Target, haloalkane dehalogenase: MVKNYQPLAKLPMISFKPIPLTGDNIVPSGFRNQKKFKTIHGKQMAYIEQGEGDPIVFLHGNPTSSYLWRNVMPHMEGKGRLIAPDLIGMGDSDKLNDSGPDSYTYVEQRKYLFALLEELGVTENVTLVIHDWGSGLGFHWAQTHQDAVKGIAFMEAIVAPLSWDHFDEAVLDVFKGMRSPAGEEMILQQNVFVEQILPGSILRKLRDEEMNEYRRPFSNEGEDRRPTLTWPRQIPIDGEPADVFEIVSAYSKWMTESQIPKLWINAEPGVLITGAARDFVRTWPNLAETTVPGLHFLQEDSPDEVGRAIRDWHAKL

Starting minibinder: MKITEEDIEKRFNKDELKFYRRNGRLRIALEIFAKEGDTERVDYLLEVVKLFFKLYMMIKKYDKKK

Backbone model:
């Protein structure tokens, strides 16, 4: 278990090239028109698919979609069959009927994602590119399909169960709030994960077009926003929820043993993989490490650095 | 044109400053850009800190009502 925090008393001496405030990120017109669909357990799941060859699968988390990968994926053009799913209830994938507090759990998300990957023939020589809850699903998929996995690139990922000690005091209160009865007001009515946590976890200001695309699946007040609340409630913190704790513990241990090639793209200053979590990841076998500017959604701040790191590492597999 | 930590901290009221001092990730980002003289980015990230402070105060209001 990772338990140490970076002390606030000492700031890093590191500097990095300034990130332009607005960024030079491409905002693709018609991004949704590129989506393909499969029916999975009676629901439409959306995904981006480009190219041919060995699968390279990009997994987003909360509160994003395949849109997160829009400026990373072009760096892999011509290098394989690029697949970026939208998780159920997110992006352009269907919402579940009659959803409530027990909807969109990790296990339910897994049910839809794993079936989609099977339906798409993602069965061998698979490279995973995973972030946030996409990493929670991706590491577990890799553990349960070990012979299929060519490599795992991860960034701002769920690498181990957490404790409340892992959170900065300011962030602690936000996550405790979402896991309390206040969570429905914070998320279903106020849309906090999309409107506040997302832009607050990016070093640059998103353009209106970018922010509106992240808003779009969650524009209707109420249950349409449920996935963005269930996800923080599913983080295994101090052993709860127990079922996700067991899943994350198992793949975390497996990663300390597995020789599968790994790329860790470290965000500086980062959010999720900081302090003791960085020390833990550095123990993993067959690990390449690179650092880019970013908070949690480093793909929005450093997309070219992220893309080049994946491309260069993937070429050596 | 360096932006000092004093310059940053003057931009907050008393309660915001207490919150800012406890938010290590955004504080690290602000210090990096301040050393590089990126005033536009520092101004933006200060507003992000204030946005999180408002969220923090909203949560405390819910806890008080319990």
């Amino acid at each position: 278990m990772v338990k140490n925090y970076q002390p606030l008393a000492k700031l890093p001496m590191i500097s990095f090239k300034p990130i332009p405030l607005t960024g030079d990120n491409i905002v693709p017109s018609g991004f949704r028109n590129q989506k393909k669909f499969k029916t999975i357990h009676g629901k439409q799941m959306a995904y981006i698919e480009q190219g041919e060859g060995d699968p390279i699968v990009f997994l987003h988390g909360n509160p994003t979609s395949s849109y997160l990968w829009r400026n990373v994926m072009p760096h892999m053009e011509g290098k394989g069959r690029l697949i970026a799913p939208d998780l159920i209830g997110m992006g352009d994938s269907d919402k579940l009927n009659d959803s409530g507090p027990d909807s969109y759990t990790y296990v339910e998300q897994r049910k839809y994602l794993f079936a989609l990957l099977e339906e798409l023939g993602v069965t061998e020589n698979v490279t995973l590119v995973i972030h946030d809850w996409g990493s929670g699903l991706g590491f577990h998929w890799a553990q349960t399909h070990q012979d299929a996995v060519k490599g795992i690139a991860f960034m701002e990922a769920i690498v181990a169960p957490l404790s409340w000690d892992h959170f900065d005091e300011a962030v602690l209160d936000v996550f405790k709030g979402m896991r309390s009865p206040a969570g429905e007001e914070m998320i279903l009515q106020q849309n906090v994960f999309v409107e506040q946590i997302l832009p607050g976890s990016i070093l640059r200001k998103l353009r209106d077009e970018e922010m509106n695309e992240y808003r779009r699946p969650f524009s209707n007040e109420g249950e349409d926003r449920r996935p963005t609340l269930t996800w923080p409630r599913q983080i295994p913190i101090d052993g709860e929820p127990a079922d996700v704790f067991e899943i994350v513990s198992a793949y975390s241990k497996w990663m300390t043993e597995s020789q599968i090639p790994k790329l860790w793209i470290n965000a500086e200053p980062g959010v999720l993989i900081t302090g003791a979590a960085r020390d833990f990841v550095r123990t993993w076998p067959n690990l390449a490490e690179t650092t880019v500017p970013g908070l949690h959604f480093l793909q929005e701040d450093s997309p070219d650095e992220v893309g080049r790191a994946i491309r260069d590492w993937h070429a050596k597999l | 044109m360096k932006i000092t930590e004093e310059d940053i901290e003057k931009r907050f009221n008393k309660d915001e400053l207490k919150f800012y001092r406890r938010n290590g990730r955004l504080r690290i980002a602000l210090e990096i850009f301040a050393k590089e003289g990126d005033t536009e980015r520092v101004d933006y990230l200060l507003e992000v800190v204030k946005l999180f402070f408002k969220l923090y105060m909203m949560i405390k209001k819910y806890d008080k009502k319990k």

Every structure and every effect on binding described here is computed, not measured.

Problem. E36Q+R41Q+F53Y: good idea or bad idea for binding?

Solution. Bad idea; predicted binding drops sharply. In binder helix 4, Arg41 hydrogen-bonds to the target backbone at Ile19, Pro20 and Leu203, while the shorter Gln41 keeps only the Leu203 bond. Binder position 36, in helix 3, loses its bond to the backbone of target Phe16, and position 53 makes no lasting contact either way. The lost bonds plausibly matter, though no change is isolated. The start remains the working design.

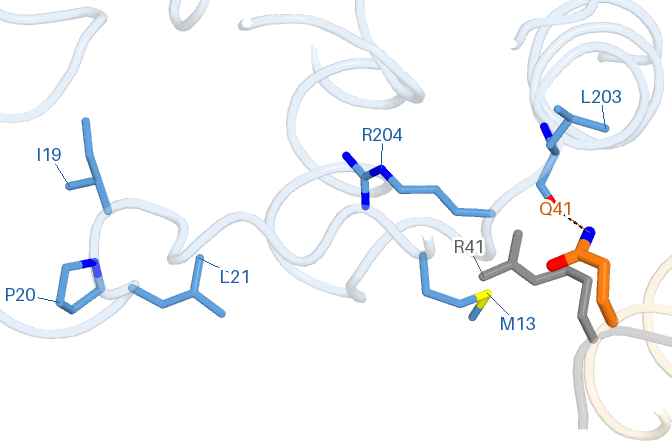
R41Q beside target Ile19, Pro20, Leu21 and Leu203, with the old side chain gray, the new one orange and target residues blue. Here and below, any dashes link polar atoms that lie close in one sampled model; the discussion ignores those that don't recur across predictions.

Problem. I need a binder at least as good as the working design. Does R25P clear that bar?

Solution. Yes, it is predicted to match it. Early in binder helix 3, Arg25 hydrogen-bonds with target Asp168, Pro269 and Gly270, but lies near the target's positive Arg278. Proline gives up those bonds and rests against target Val271. Relief from charge repulsion may offset the loss. The working design stays as it is.

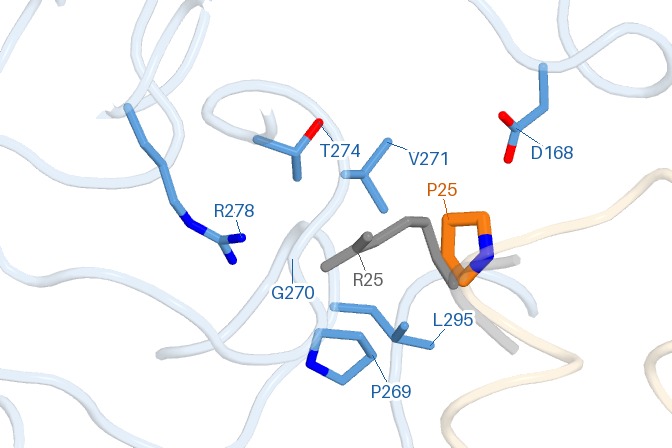
R25P with target Asp168, Pro269, Gly270, Val271 and Arg278.

Problem. Does R25P+I32Y+D63L weaken or strengthen association with the target?

Solution. It strengthens the modelled association. Binder Pro25 again meets target Val271. In helix 3, Tyr32 keeps isoleucine's contact with target Phe16 and adds a hydrogen bond to its backbone. In helix 4, Leu63 grazes target Lys176 and Ser180, where aspartate has no stable partner. Since R25P alone is neutral, the gain probably involves one or both of the other changes. All three are carried forward.

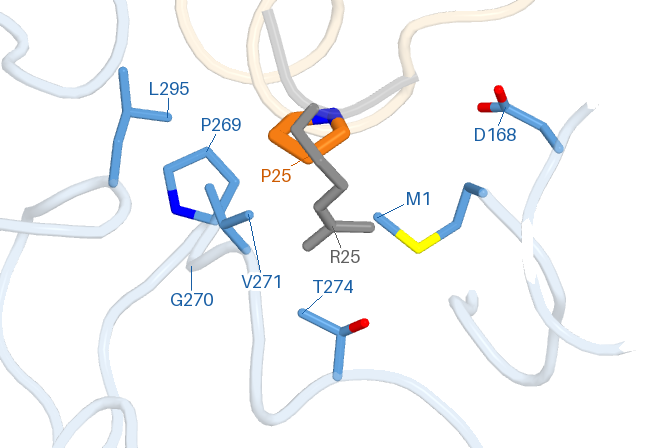
R25P with target Asp168, Pro269, Gly270 and Val271.

Problem. Does I59A compromise binding?

Solution. It doesn't; predicted binding strengthens. Alanine at this helix 4 position keeps contact with target Asp173 and Val174 but lets go of Met186. Meanwhile, binder Leu55 gains contact with target Gln196 and Ile197, and binder Arg41 bonds to the backbone of target Pro20. The smaller side chain may let the helix settle more snugly. I59A joins the working design.

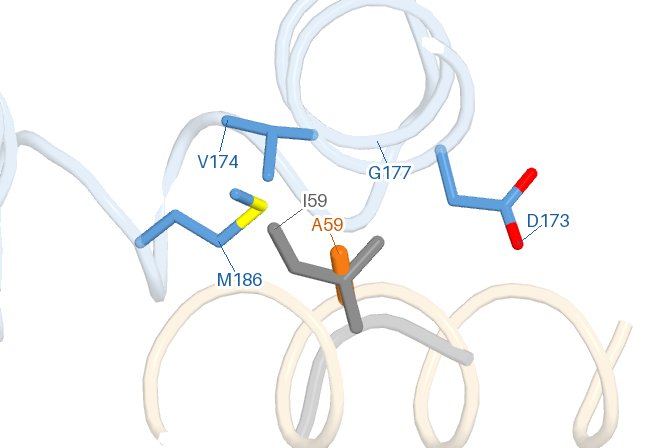
I59A with target Asp173, Val174, Gly177 and Met186.

Problem. Does R41I leave the target bound more firmly than the working design does?

Solution. No, far less firmly, by prediction. Binder Arg41 bonds to the backbone of target Ile19 and Pro20 and lies against Ile19 and Leu21. With isoleucine, the binder cannot be placed reliably. This lone change suggests that the target loop needs arginine's reach and hydrogen-bond donors, which a branched hydrocarbon lacks. Arg41 stays.

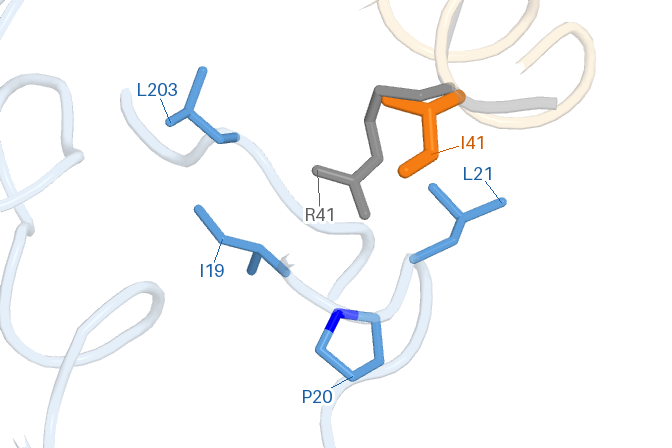
R41I laid onto the earlier design's pose, with target Ile19, Pro20, Leu21 and Leu203.

Problem. Before N13T+E31L goes on the order sheet, does it hurt binding?

Solution. No, it is predicted to be essentially neutral. Binder loop position 13 has no lasting target contact with either residue. In helix 3, Leu31 touches target Leu8 just as glutamate does, so the extra hydrophobicity apparently adds little. Neither change is kept.

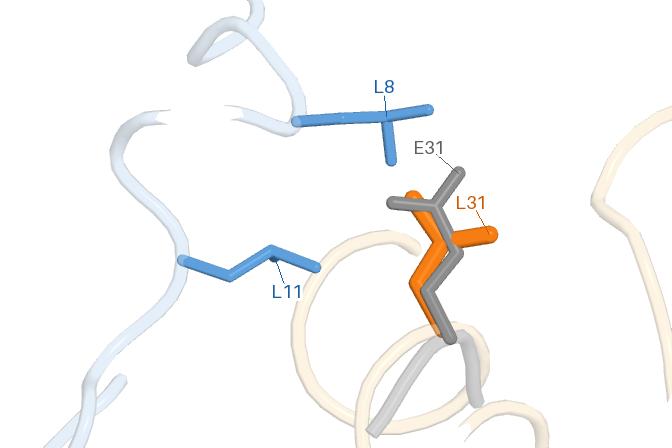
E31L with target Leu8 and Leu11.

Problem. Is F12M+F19T+K60R a good or a bad idea for binding?

Solution. A bad one; computed binding drops. In binder helix 2, Phe19 rests on target Ala170, which the smaller threonine hardly reaches. In helix 4, Arg60 adds a salt bridge to lysine's contact with target Asp173, but binder Phe52 and Leu55 both lose target Ile197. Binder loop position 12 stays off the interface. Lost packing may outweigh the new bridge, and the variant is set aside.

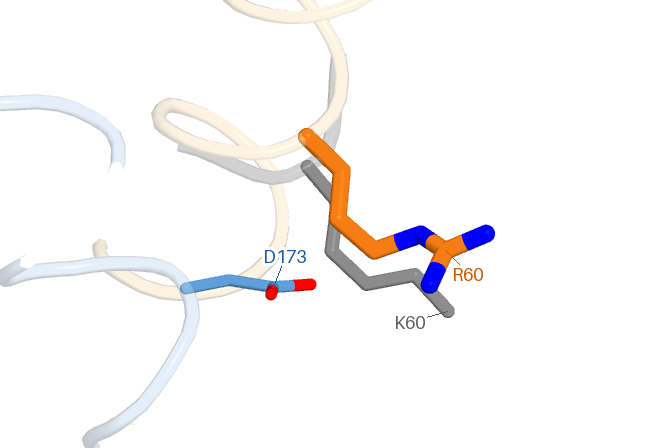
K60R with target Asp173.

Problem. Is V48I at least as good as the working design?

Solution. Yes, its expected binding is about equal. Valine and isoleucine both sit against target Gly200 from binder helix 4, and the extra carbon finds no new partner. Valine appears to cover this spot adequately and is retained.

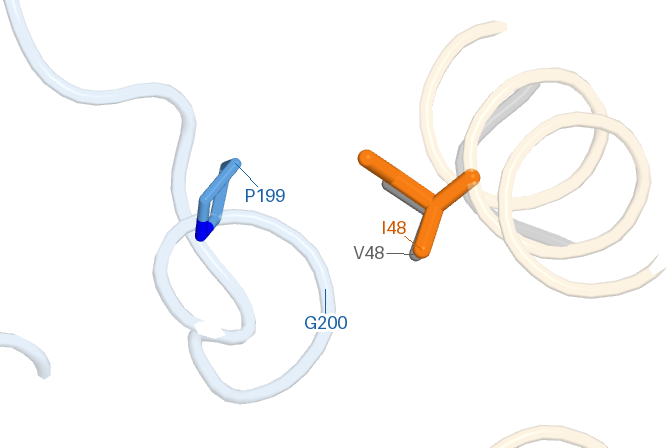
V48I with target Pro199 and Gly200.

Problem. Is the association weaker or stronger with R21Y+A29I+M58R?

Solution. Much weaker, in the model. Binder Tyr21 (helix 2) presses on target Tyr5, and binder Ile29 (helix 3) on target Phe16, Leu203 and Pro269, all previously just brushed. Yet binder Pro25 loses target Val271 and binder Ile28 loses target Pro269, so the added bulk may displace helix 3. In helix 4, Arg58 also gives up methionine's faint contacts with target Met186 and Val192. No single change can be blamed, and none is kept.

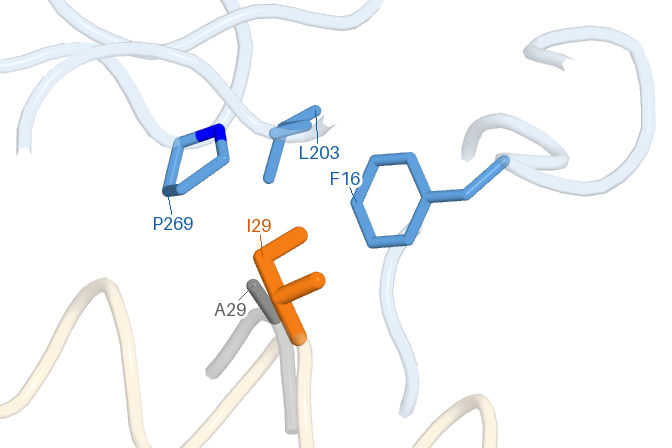
A29I with target Phe16, Leu203 and Pro269.

Problem. Tell me whether R27F+R41L compromises binding.

Solution. Yes, predicted binding is severely compromised. The changes replace binder Arg27 (helix 3), which hydrogen-bonds to target Tyr5, and Arg41, which bonds to target Ile19 and Pro20. No dependable bound arrangement emerges. This fits a need for arginine at 41, though the share due to R27F is unknown. Both arginines stay.

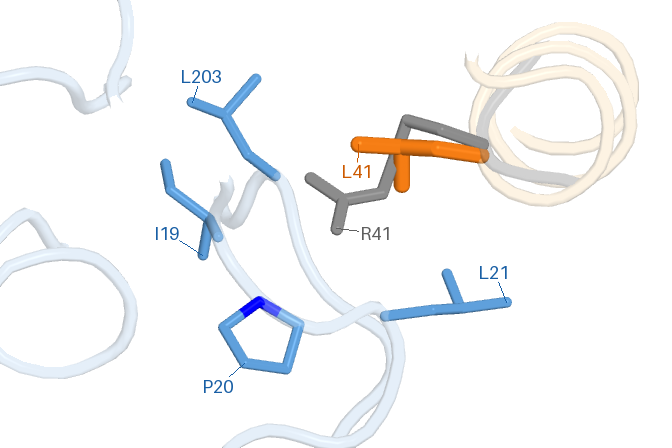
R41L laid onto the earlier design's pose, with target Ile19, Pro20, Leu21 and Leu203.

Problem. Would L51Q+F52V+K60I hold the target more firmly than the working design does?

Solution. No, about as firmly, by computation. Along binder helix 4, Gln51 loses leucine's contact with target Gln196. Val52 only skims target Gln196 and Gly200, whereas phenylalanine lies against Ile197 and Gly200. Binder Ile60 touches target Asp173 as lysine does. Binder Met58 gains target Gln190, but the contacts do not clearly explain why the losses cost so little. The variant is not adopted.

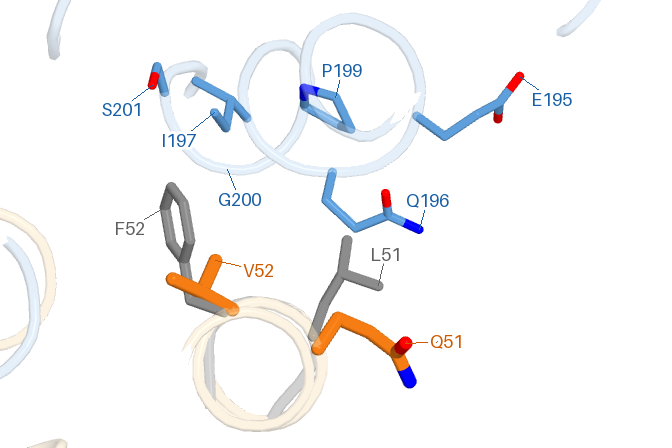
L51Q+F52V with target Gln196, Ile197 and Gly200.

Problem. Before I order F19M+L45Y+Y56I, does it harm binding?

Solution. Yes, predicted binding suffers greatly. Binder Met19 scarcely reaches target Ala170, on which phenylalanine rests. In helix 4, Tyr45 keeps leucine's contact with target Leu203 and adds hydrogen bonds to the backbone of Ile202 and Leu203, but neighboring binder Tyr44 loses target Arg204. Binder Ile56 meets target Ala170 and Val174 in place of Asp173. Losing the ring at 19 or crowding at 45 may outweigh the new bonds, though the effects cannot be separated. None of the three is kept.

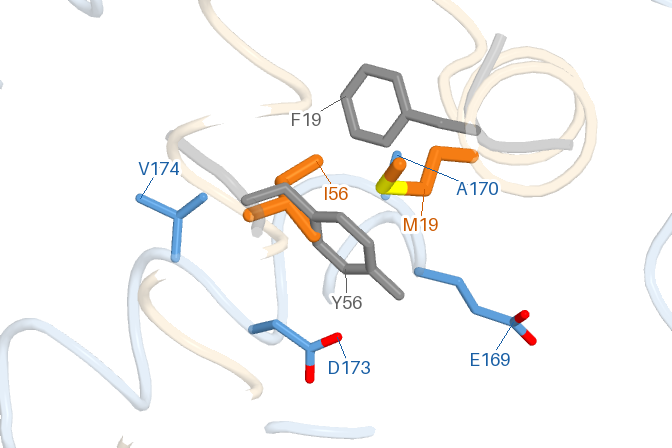
F19M+Y56I with target Glu169, Ala170, Asp173 and Val174.

Problem. E36Q+K64G: good or bad for binding?

Solution. Neither, really; expected binding holds steady. Binder positions 36 (helix 3) and 64 (helix 4) have no persistent target partner in either design. Binder Lys65 gains a salt bridge to target Asp173 while binder Tyr56 loses touch with it, perhaps an even trade. The working design is unchanged.

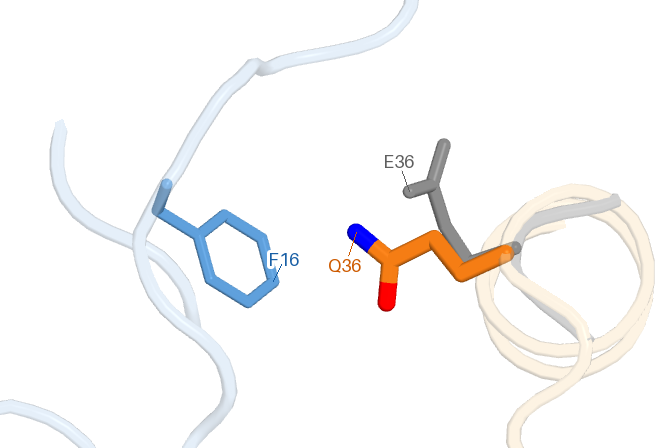
E36Q with target Phe16.

Problem. Does F19Y+F52M clear the bar set by the working design?

Solution. Yes, and it is predicted to surpass it. Binder Tyr19 keeps an aromatic ring on target Ala170. Binder Met52 stays on target Gly200 but gives up Ile197. Nearby, the backbone of binder Leu51 gains a hydrogen bond to target Gln196, and binder Met58 settles against target Val192. Flexible methionine may let helix 4 seat better, although neither change is tested alone. Both join the working design.

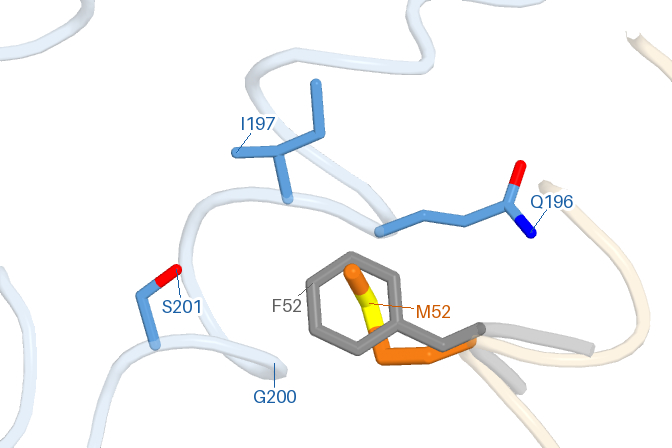
F52M with target Gln196, Ile197, Gly200 and Ser201.

Problem. Does I28K weaken or strengthen the association?

Solution. It does neither, in the model. In binder helix 3, lysine lies against target Pro269 as isoleucine does, probably using the hydrocarbon part of its side chain. Binder Arg41 gains a bond to the backbone of target Leu203 without evident benefit. Ile28 is retained.

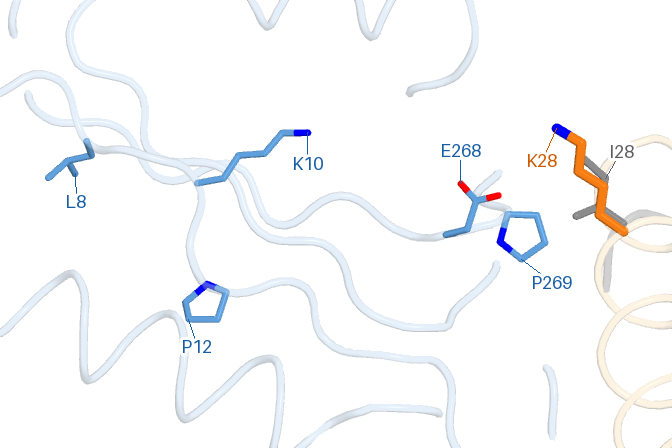
I28K with target Leu8, Pro12, Glu268 and Pro269.

Problem. Tell me if R22Q+N23L+K54E compromises binding.

Solution. No, computed binding is intact. In binder helix 2, Gln22 still touches target Glu169 but loses arginine's salt bridge. In the following loop, Leu23 only brushes target Tyr5 and Ala170, whereas asparagine rests on Ala170. Position 54, in helix 4, grazes target Gln196 with either charge. New contacts from binder Pro25 to target Pro269 and Gly270 may compensate for the losses. These changes are not kept.

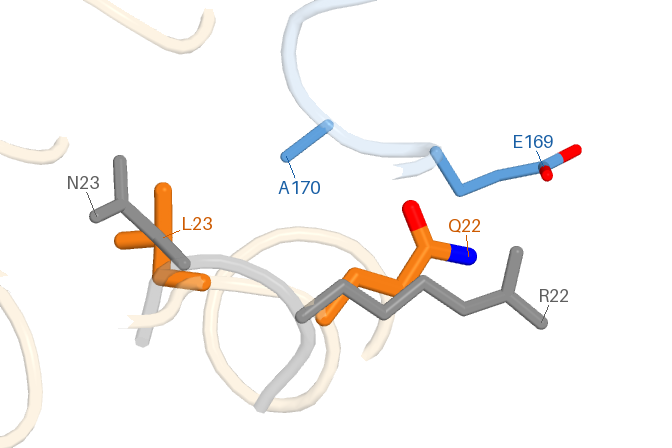
R22Q+N23L with target Glu169 and Ala170.

The best design carries F19Y+R25P+I32Y+F52M+I59A+D63L and is predicted to bind far better than the start, with a confidently modelled interface.

Final minibinder: MKITEEDIEKRFNKDELKYYRRNGPLRIALEYFAKEGDTERVDYLLEVVKLMFKLYMMAKKYLKKK

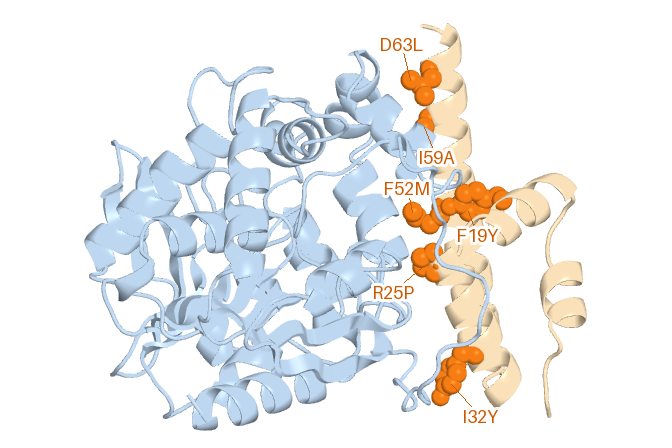
The whole final complex, with the target pale blue, the binder pale orange and the side chains that differ from the start as orange spheres.

Above all, the predictions favor arginine at binder position 41, bonding to the backbone of target Ile19 and Pro20. Every variant with glutamine, isoleucine or leucine there fares far worse. The rest of helix 4 supplies a largely nonpolar face: Tyr44 on target Leu21, Arg204 and Lys205, Leu45 on target Leu203, Val48 and Met52 on target Gly200, Leu55 on target Val174, Val192 and Ile197, and Tyr62 on target Ala182, Glu185 and Met186. At binder position 59, facing target Asp173 and Val174, small alanine is favored over isoleucine.

Less certainly, since these changes come in groups, the predictions favor an aromatic ring at binder position 19 over target Ala170, tyrosine at 32 against target Phe16, and leucine at 63. They caution against extra bulk at 21, 29 or 45, isoleucine at 56 and arginine at 58, each of which appears only in a much poorer variant. Binder positions 25, 28, 31 and 48 tolerate the alternatives tried. A new hydrogen bond or salt bridge seems a poor bargain when it costs packing elsewhere in the interface.